# Minibinder variants against a putative transglutaminase-like protease

Target, a putative transglutaminase-like protease (possibly a single domain of it): MGAARRNPPRRSMERNVAASLVFKTAANTKVAMAIAVANNQGYDAVEETLSITIDGADVPFSELSDHHGGRFHYLEFTEPSEVSVDYRATVHGLGEPDASSPMELIRYVRPSRYAESDRLLPTSYAEFGSLQGAELLHAVRNWVNGELRYVSGSSRGTDGAVETLLHRKGVCRDFAHLAIALLRSKDVPARLAAVYAPGLSPMDFHAVAEAYINGAWHIIDPTGLAPRESMLRITAGRDSSDTAFLSTVGGSLTLKTLKVSASVNGELPVEDPRELVSLR

Starting minibinder: GLDVEEFISAFPGNEFLAGHFLSSREGFSLLEKYMKLDKEERKKVREEIREFAKKYPNFPKMTPEQWVELRKKIVAFTKKLAKKYGLKLN

Folding the sequences together gives this model.
Amino acid sequence: MGAARRNPPRRSMERNVAASLVFKTAANTKVAMAIAVANNQGYDAVEETLSITIDGADVPFSELSDHHGGRFHYLEFTEPSEVSVDYRATVHGLGEPDASSPMELIRYVRPSRYAESDRLLPTSYAEFGSLQGAELLHAVRNWVNGELRYVSGSSRGTDGAVETLLHRKGVCRDFAHLAIALLRSKDVPARLAAVYAPGLSPMDFHAVAEAYINGAWHIIDPTGLAPRESMLRITAGRDSSDTAFLSTVGGSLTLKTLKVSASVNGELPVEDPRELVSLR
Amino acid sequence: GLDVEEFISAFPGNEFLAGHFLSSREGFSLLEKYMKLDKEERKKVREEIREFAKKYPNFPKMTPEQWVELRKKIVAFTKKLAKKYGLKLN
């Protein structure tokens, strides 16, 4: 890392991501897919390709804009189909930190389906007392990290933060949901972000919390499984209800394969969980 | 595995206390060790928890300070119960 100055640094981070999926649809199926890097005008450049095919032939789709630069790719299938998706992107530089509106801060302090902050008020106060700001973020991150075990396959689609806490195990979204619920209980706006996470092992899509303090969003990843400084936003929302990488709006589908990659050129950033880091 | 449903049956009609109990490290550790007890000992543990729980209404109005004090009482009870049944909490 070069010396910090008022002038911009001479070096830019380069992040390389990819997602390859194969899924089957029933007839009359409508699909929403969120796998593309979120738009951010602060990136120096983004080189990306998205290929969606059936038997090698291109399939039409719409690109829909979402909050926080998120993009959904919407597809309709009248016939049962086996669909292949190949997304690749190289992102040069760091984006601008996400801004917020007053409405978003209101929305992101409320309880939600998977982040039942209203049920976790006593827990949050008993564990964190009067902590505020960065100290609170650090304490919540450490508590969730210390109390939960990461166990692949342990999460049910209906599990929220309360159920996760009672069983003390889950996957990335469960860790994030619990952190979000505990933060919202303390009146800190918090939301779920779906990200590509260079350094994650085993590699997959990743889910983290973001928390708003001192006019900025900061990444809280209680799993500790990847450095935050190289994470790259896909989407953000209330909880996992808003961030699924593949879902139906109507009809049905079955995911057959999923392969995700994420890397940086050069060395991964050194993770210091006590630092405040924004998703850029 | 853990049988959370069996354990929380010791808090009849008191979801608040069950949740506050198990959110503590000591309470969760008690659940883990409780699963190692035989059926009769588990029943006795549940009866002791039930007597403790009778002191508390479901979803009581409490200040943050009172939530903290309740947590201290839960921790103390949990440690006493663990000692009684020879359980080493984590």

Every structure described here, and every gain, loss or lack of change in binding, is a computational estimate rather than a measurement.

## 1. R71A

All told, the R71A variant was predicted to bind the target far more weakly than the starting design. R71, on helix 5 of the binder, had rested against the target's A126 and formed a salt bridge with its E127. With alanine there, the binder could no longer be placed reliably on the target.

Arginine offers a long aliphatic stem for packing and a positive tip for pairing with a carboxylate. Alanine has neither, which probably accounted for the loss. The starting design remained the parent sequence, the one on which the next swap was made.

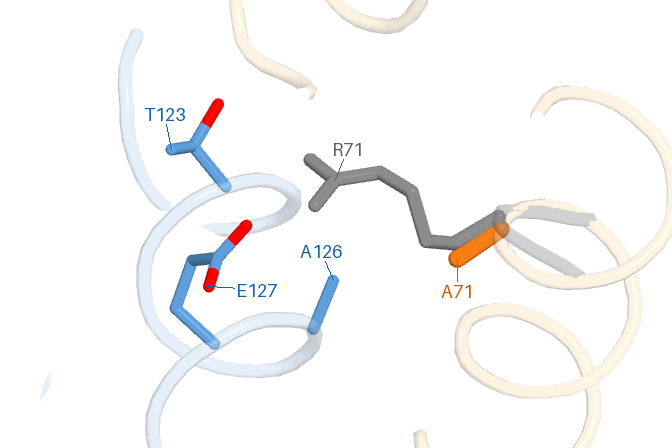
R71A laid onto the earlier design's pose, with the old side chain in gray, the new one in orange and target residues T123, A126 and E127 in blue. These views use one predicted model apiece and draw its polar contacts as dashes; only those that persist from model to model count as bonds in the text.

## 2. F16D

F16D on the binder sent predicted binding sharply up relative to the parent sequence. On helix 2, F16 had lain against the target's P122. The aspartate gave up that contact and formed a salt bridge with the target's R119, while the binder's neighboring E15 lost its own bridge to that arginine.

An acid able to reach R119 apparently suited this position better than an aromatic ring beside the proline. Because one salt bridge replaced another, however, the contacts did not fully explain the size of the gain. F16D was carried forward into the new parent sequence.

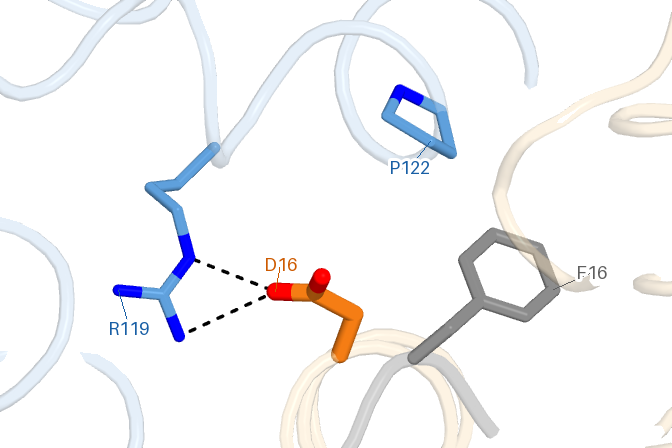
The F16D swap, shown with R119 and P122 of the target.

## 3. R71Y

As a result of R71Y, computed affinity fell steeply from that of the parent sequence. The swap removed the helix 5 arginine that had met the target's A126 and E127, and the variant had no dependable bound arrangement from which to read new contacts.

Tyrosine is large and can donate a hydrogen bond, yet it failed much as alanine had. Together, the two variants suggested that bulk was not enough here and that the charge and reach of arginine mattered. R71 was retained.

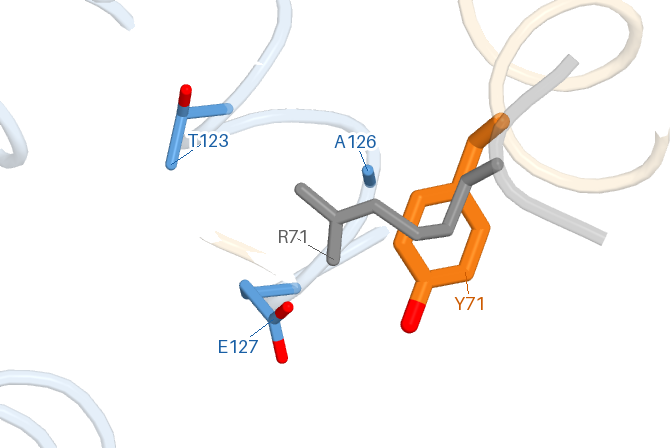
The R71Y swap beside target residues T123, A126 and E127.

## 4. W67Y

The W67Y variant's modelled affinity for the target appeared lower than that of the parent sequence. In the parent, W67 on helix 5 spanned the target's L121, P122 and Y125. Tyrosine still reached L121 and P122 but no longer met Y125.

The likely reason was that a single ring covers less of this largely nonpolar patch than the fused rings of tryptophan do. The swap was dropped.

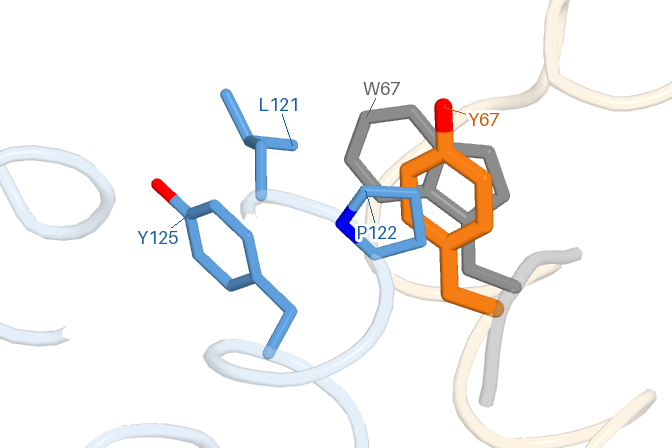
The W67Y swap with the target's L121, P122 and Y125.

## 5. K33E

After K33E, the binder was expected to bind more loosely than the parent sequence. Position 33 lies on helix 3, and neither lysine nor glutamate made a lasting contact with the target from there. Elsewhere, the binder's V4 on helix 1 lost its packing against the target's H167.

Reversing a charge could have altered longer-range electrostatics or the way the binder's helices sat together, but the contacts did not establish a cause. The parent sequence kept K33.

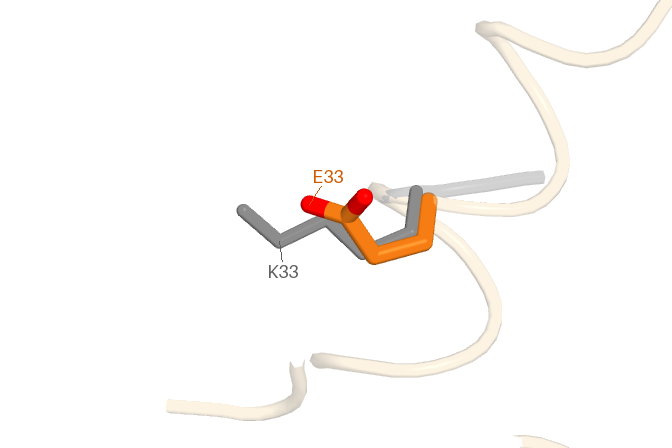
The K33E swap, with no target residue near enough to be drawn.

## 6. T78S

Overall, the T78S variant was predicted to bind about as well as the parent sequence. T78 on helix 5 had no persistent contact with the target, and neither did the serine that replaced it.

The swap keeps the hydroxyl and removes only a methyl group, a small change that the interface apparently did not register. It was not carried forward.

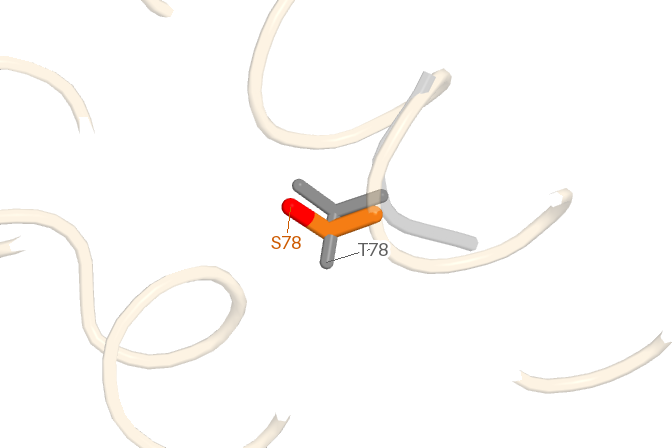
The T78S swap on the binder, with no target residue close enough to show.

## 7. F59W

With F59W on the binder, computed binding was far down against the parent sequence. F59 sits in a binder loop and had leaned on the target's P122. Tryptophan touched the same proline and found no additional partner.

The contacts alone therefore did not explain the drop. One possibility is that the larger ring system fitted poorly near P122, which the binder's H20 and W67 also contacted. F59 stayed.

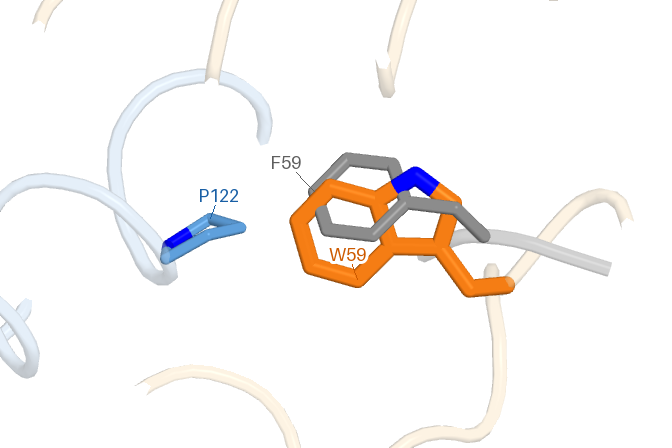
The F59W swap next to the target's P122.

## 8. W67I

W67I caused a large decrease in predicted affinity compared with the parent sequence. Where the helix 5 tryptophan had covered the target's L121, P122 and Y125, isoleucine reached only P122.

Isoleucine is hydrophobic, but it is short and branched and has no flat face. From tryptophan to tyrosine to isoleucine, predicted binding weakened as coverage of the patch shrank, suggesting that the breadth of the side chain mattered more than hydrophobicity alone. W67 was kept.

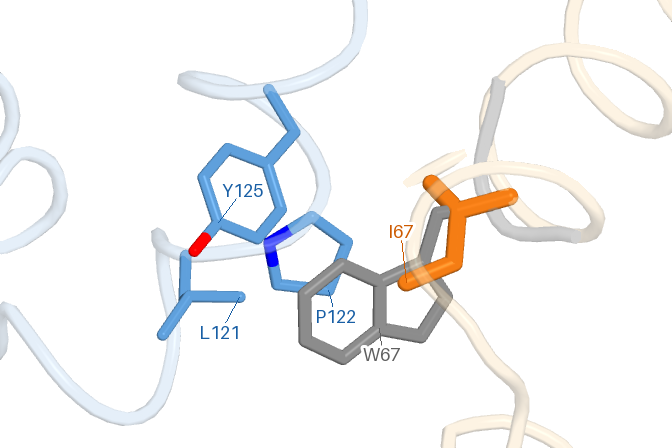
The W67I swap, shown with L121, P122 and Y125 of the target.

## 9. G19I

Compared with the parent sequence, the G19I variant came out higher in modelled affinity. G19 on helix 2 had only grazed the target's L166. Isoleucine settled against the target's V162, and the binder's E15 regained its salt bridge with the target's R119.

The added side chain plausibly filled space over a nonpolar surface that glycine had left uncovered. Replacing a flexible glycine may also have steadied the helix. G19I was carried forward, so the parent sequence now held F16D/G19I.

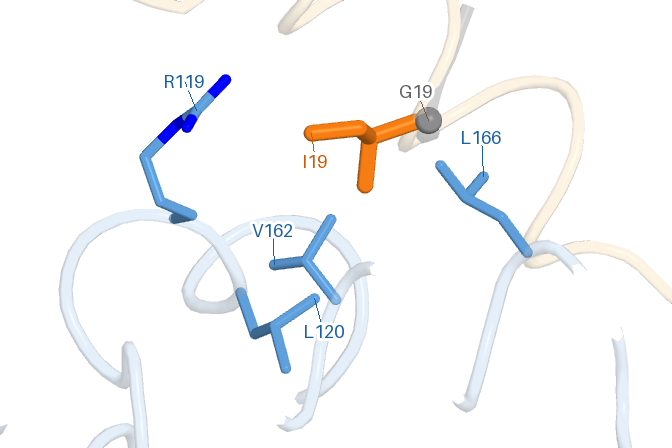
The G19I swap among target residues R119, L120, V162 and L166.

## 10. L22K

After L22K, the binder was predicted to hold the target less tightly than the parent sequence did. L22 on helix 2 had packed against the target's L166 and made a backbone hydrogen bond with its R168. Lysine preserved both and added a hydrogen bond to the backbone of L166. Elsewhere, the binder's S23 gained contact with the target's L165, while the binder's V4 lost contact with L166.

The new interactions did not translate into a gain. Placing a charged group beside a leucine may have cost more in lost hydration than the hydrogen bond returned, and the lost V4 contact may have contributed. The swap was set aside.

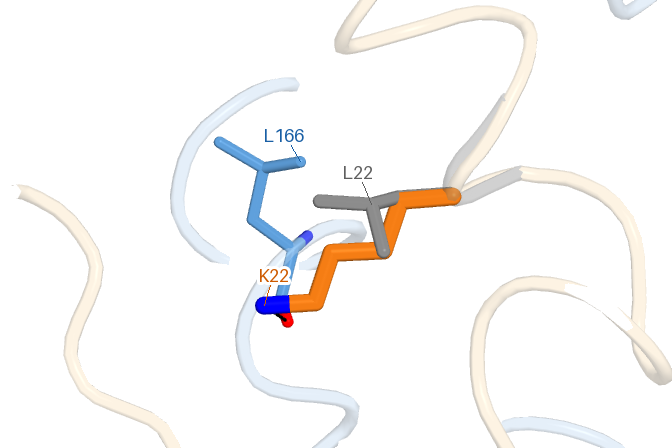
The L22K swap beside the target's L166.

## 11. R25K

On balance, the R25K variant bound no differently from the parent sequence in the predictions. R25 on helix 3 had formed a salt bridge with the target's E147, whereas lysine made no stable contact with the target.

This bridge therefore seemed to contribute little, perhaps because water competed for both partners or because the retained positive charge still gave some attraction at a distance. The parent sequence kept R25.

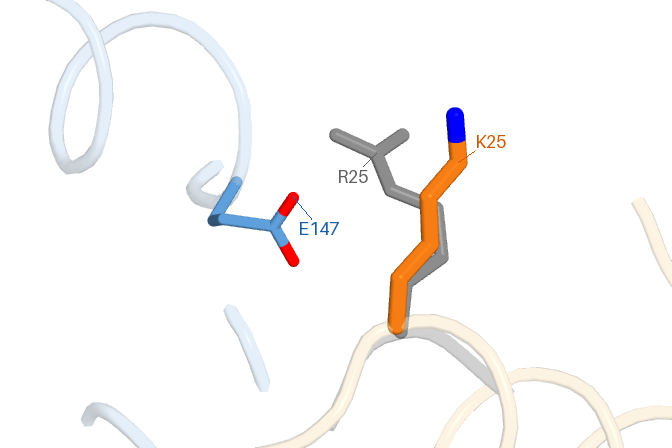
The R25K swap with E147 of the target.

## 12. P64Y

P64Y on the binder left computed binding flat against the parent sequence. P64 on helix 5 had sat against the target's Y125, and tyrosine did the same.

The larger side chain picked up no new partner, so either ring appeared to offer enough surface for this contact. The swap was not adopted.

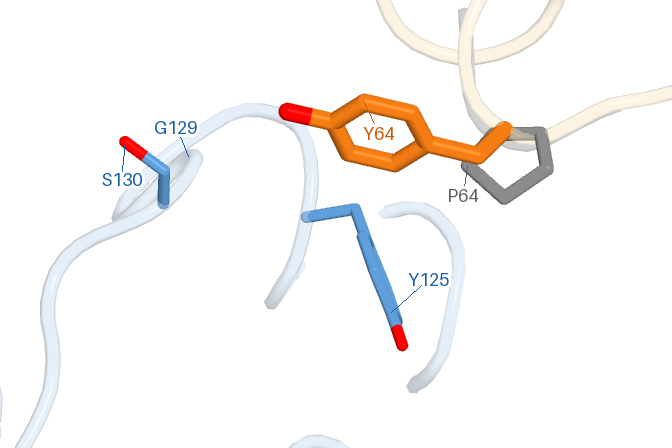
The P64Y swap near the target's Y125, G129 and S130.

## 13. F28Y

With F28Y, predicted affinity held at about the level of the parent sequence. F28 on helix 3 had lain against the target's H167 and R168. Tyrosine stayed against R168 but exchanged the packing on H167 for a hydrogen bond to that residue's backbone.

A hydroxyl must give up bonds to water in order to bond with the target, so the exchange may have been roughly even. F28 remained in place.

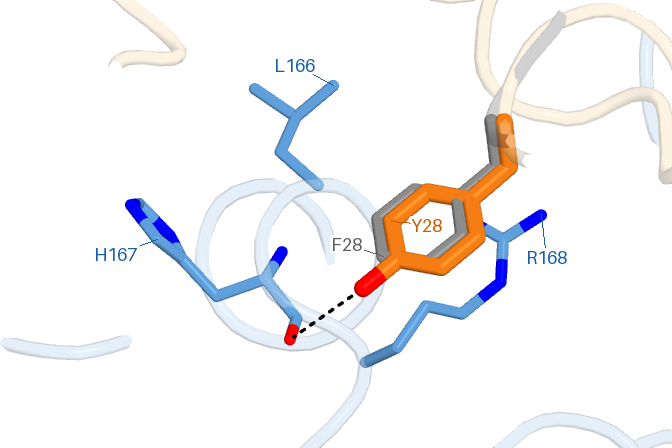
The F28Y swap alongside target residues L166, H167 and R168.

## 14. H20F

The H20F variant's modelled affinity seemed about the same as that of the parent sequence. H20 on helix 2 had touched the target's P122, and phenylalanine extended that contact to T123 and A126.

Why the wider footprint brought no gain was not evident from the contacts. The swap was not carried forward.

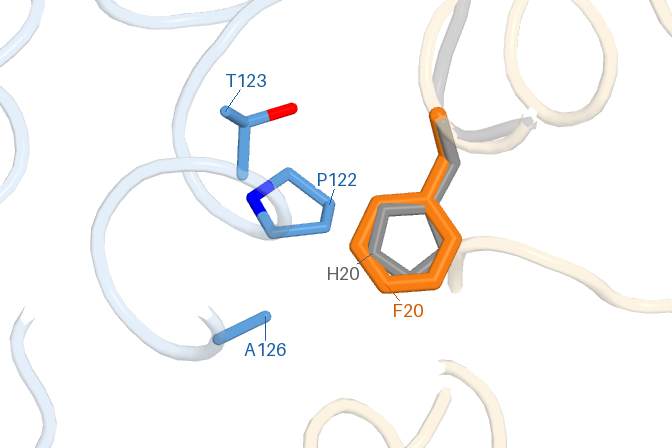
The H20F swap with the target's P122, T123 and A126.

## Best design overall

The best design was F16D/G19I, which was predicted to bind far more strongly than the starting minibinder and had a confidently modelled interface.

Final sequence: GLDVEEFISAFPGNEDLAIHFLSSREGFSLLEKYMKLDKEERKKVREEIREFAKKYPNFPKMTPEQWVELRKKIVAFTKKLAKKYGLKLN

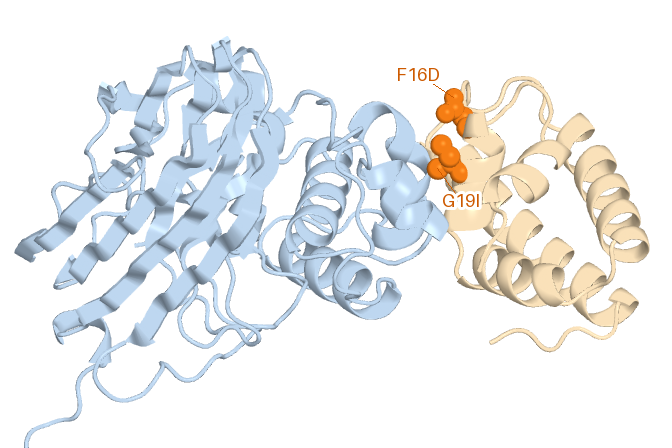
The whole final complex, with the target in pale blue, the binder in pale orange and the side chains changed by F16D/G19I as orange spheres.

## What this target wants from a binder

The predictions favored a binder anchored on the target's helical stretch from R119 to E127. On the binder, this meant arginine at 71 to pair with the target's E127, tryptophan at 67 to cover its L121, P122 and Y125, and phenylalanine at 59 against its P122. Along binder helix 2, they favored aspartate at 16 facing the target's R119, and aliphatic side chains at 19 and 22 against its V162 and L166.

Other binder positions were more forgiving. Either ring tried at 20, 28 and 64 served about equally, as did lysine or arginine at 25 and serine or threonine at 78. An extra hydrogen bond or a wider contact did not by itself raise predicted affinity.

The predictions argued against replacing the binder's R71 with an uncharged residue, shrinking W67, enlarging F59 to tryptophan or putting lysine at 22. They also disfavored reversing the charge of K33, even though it had no lasting contact with the target.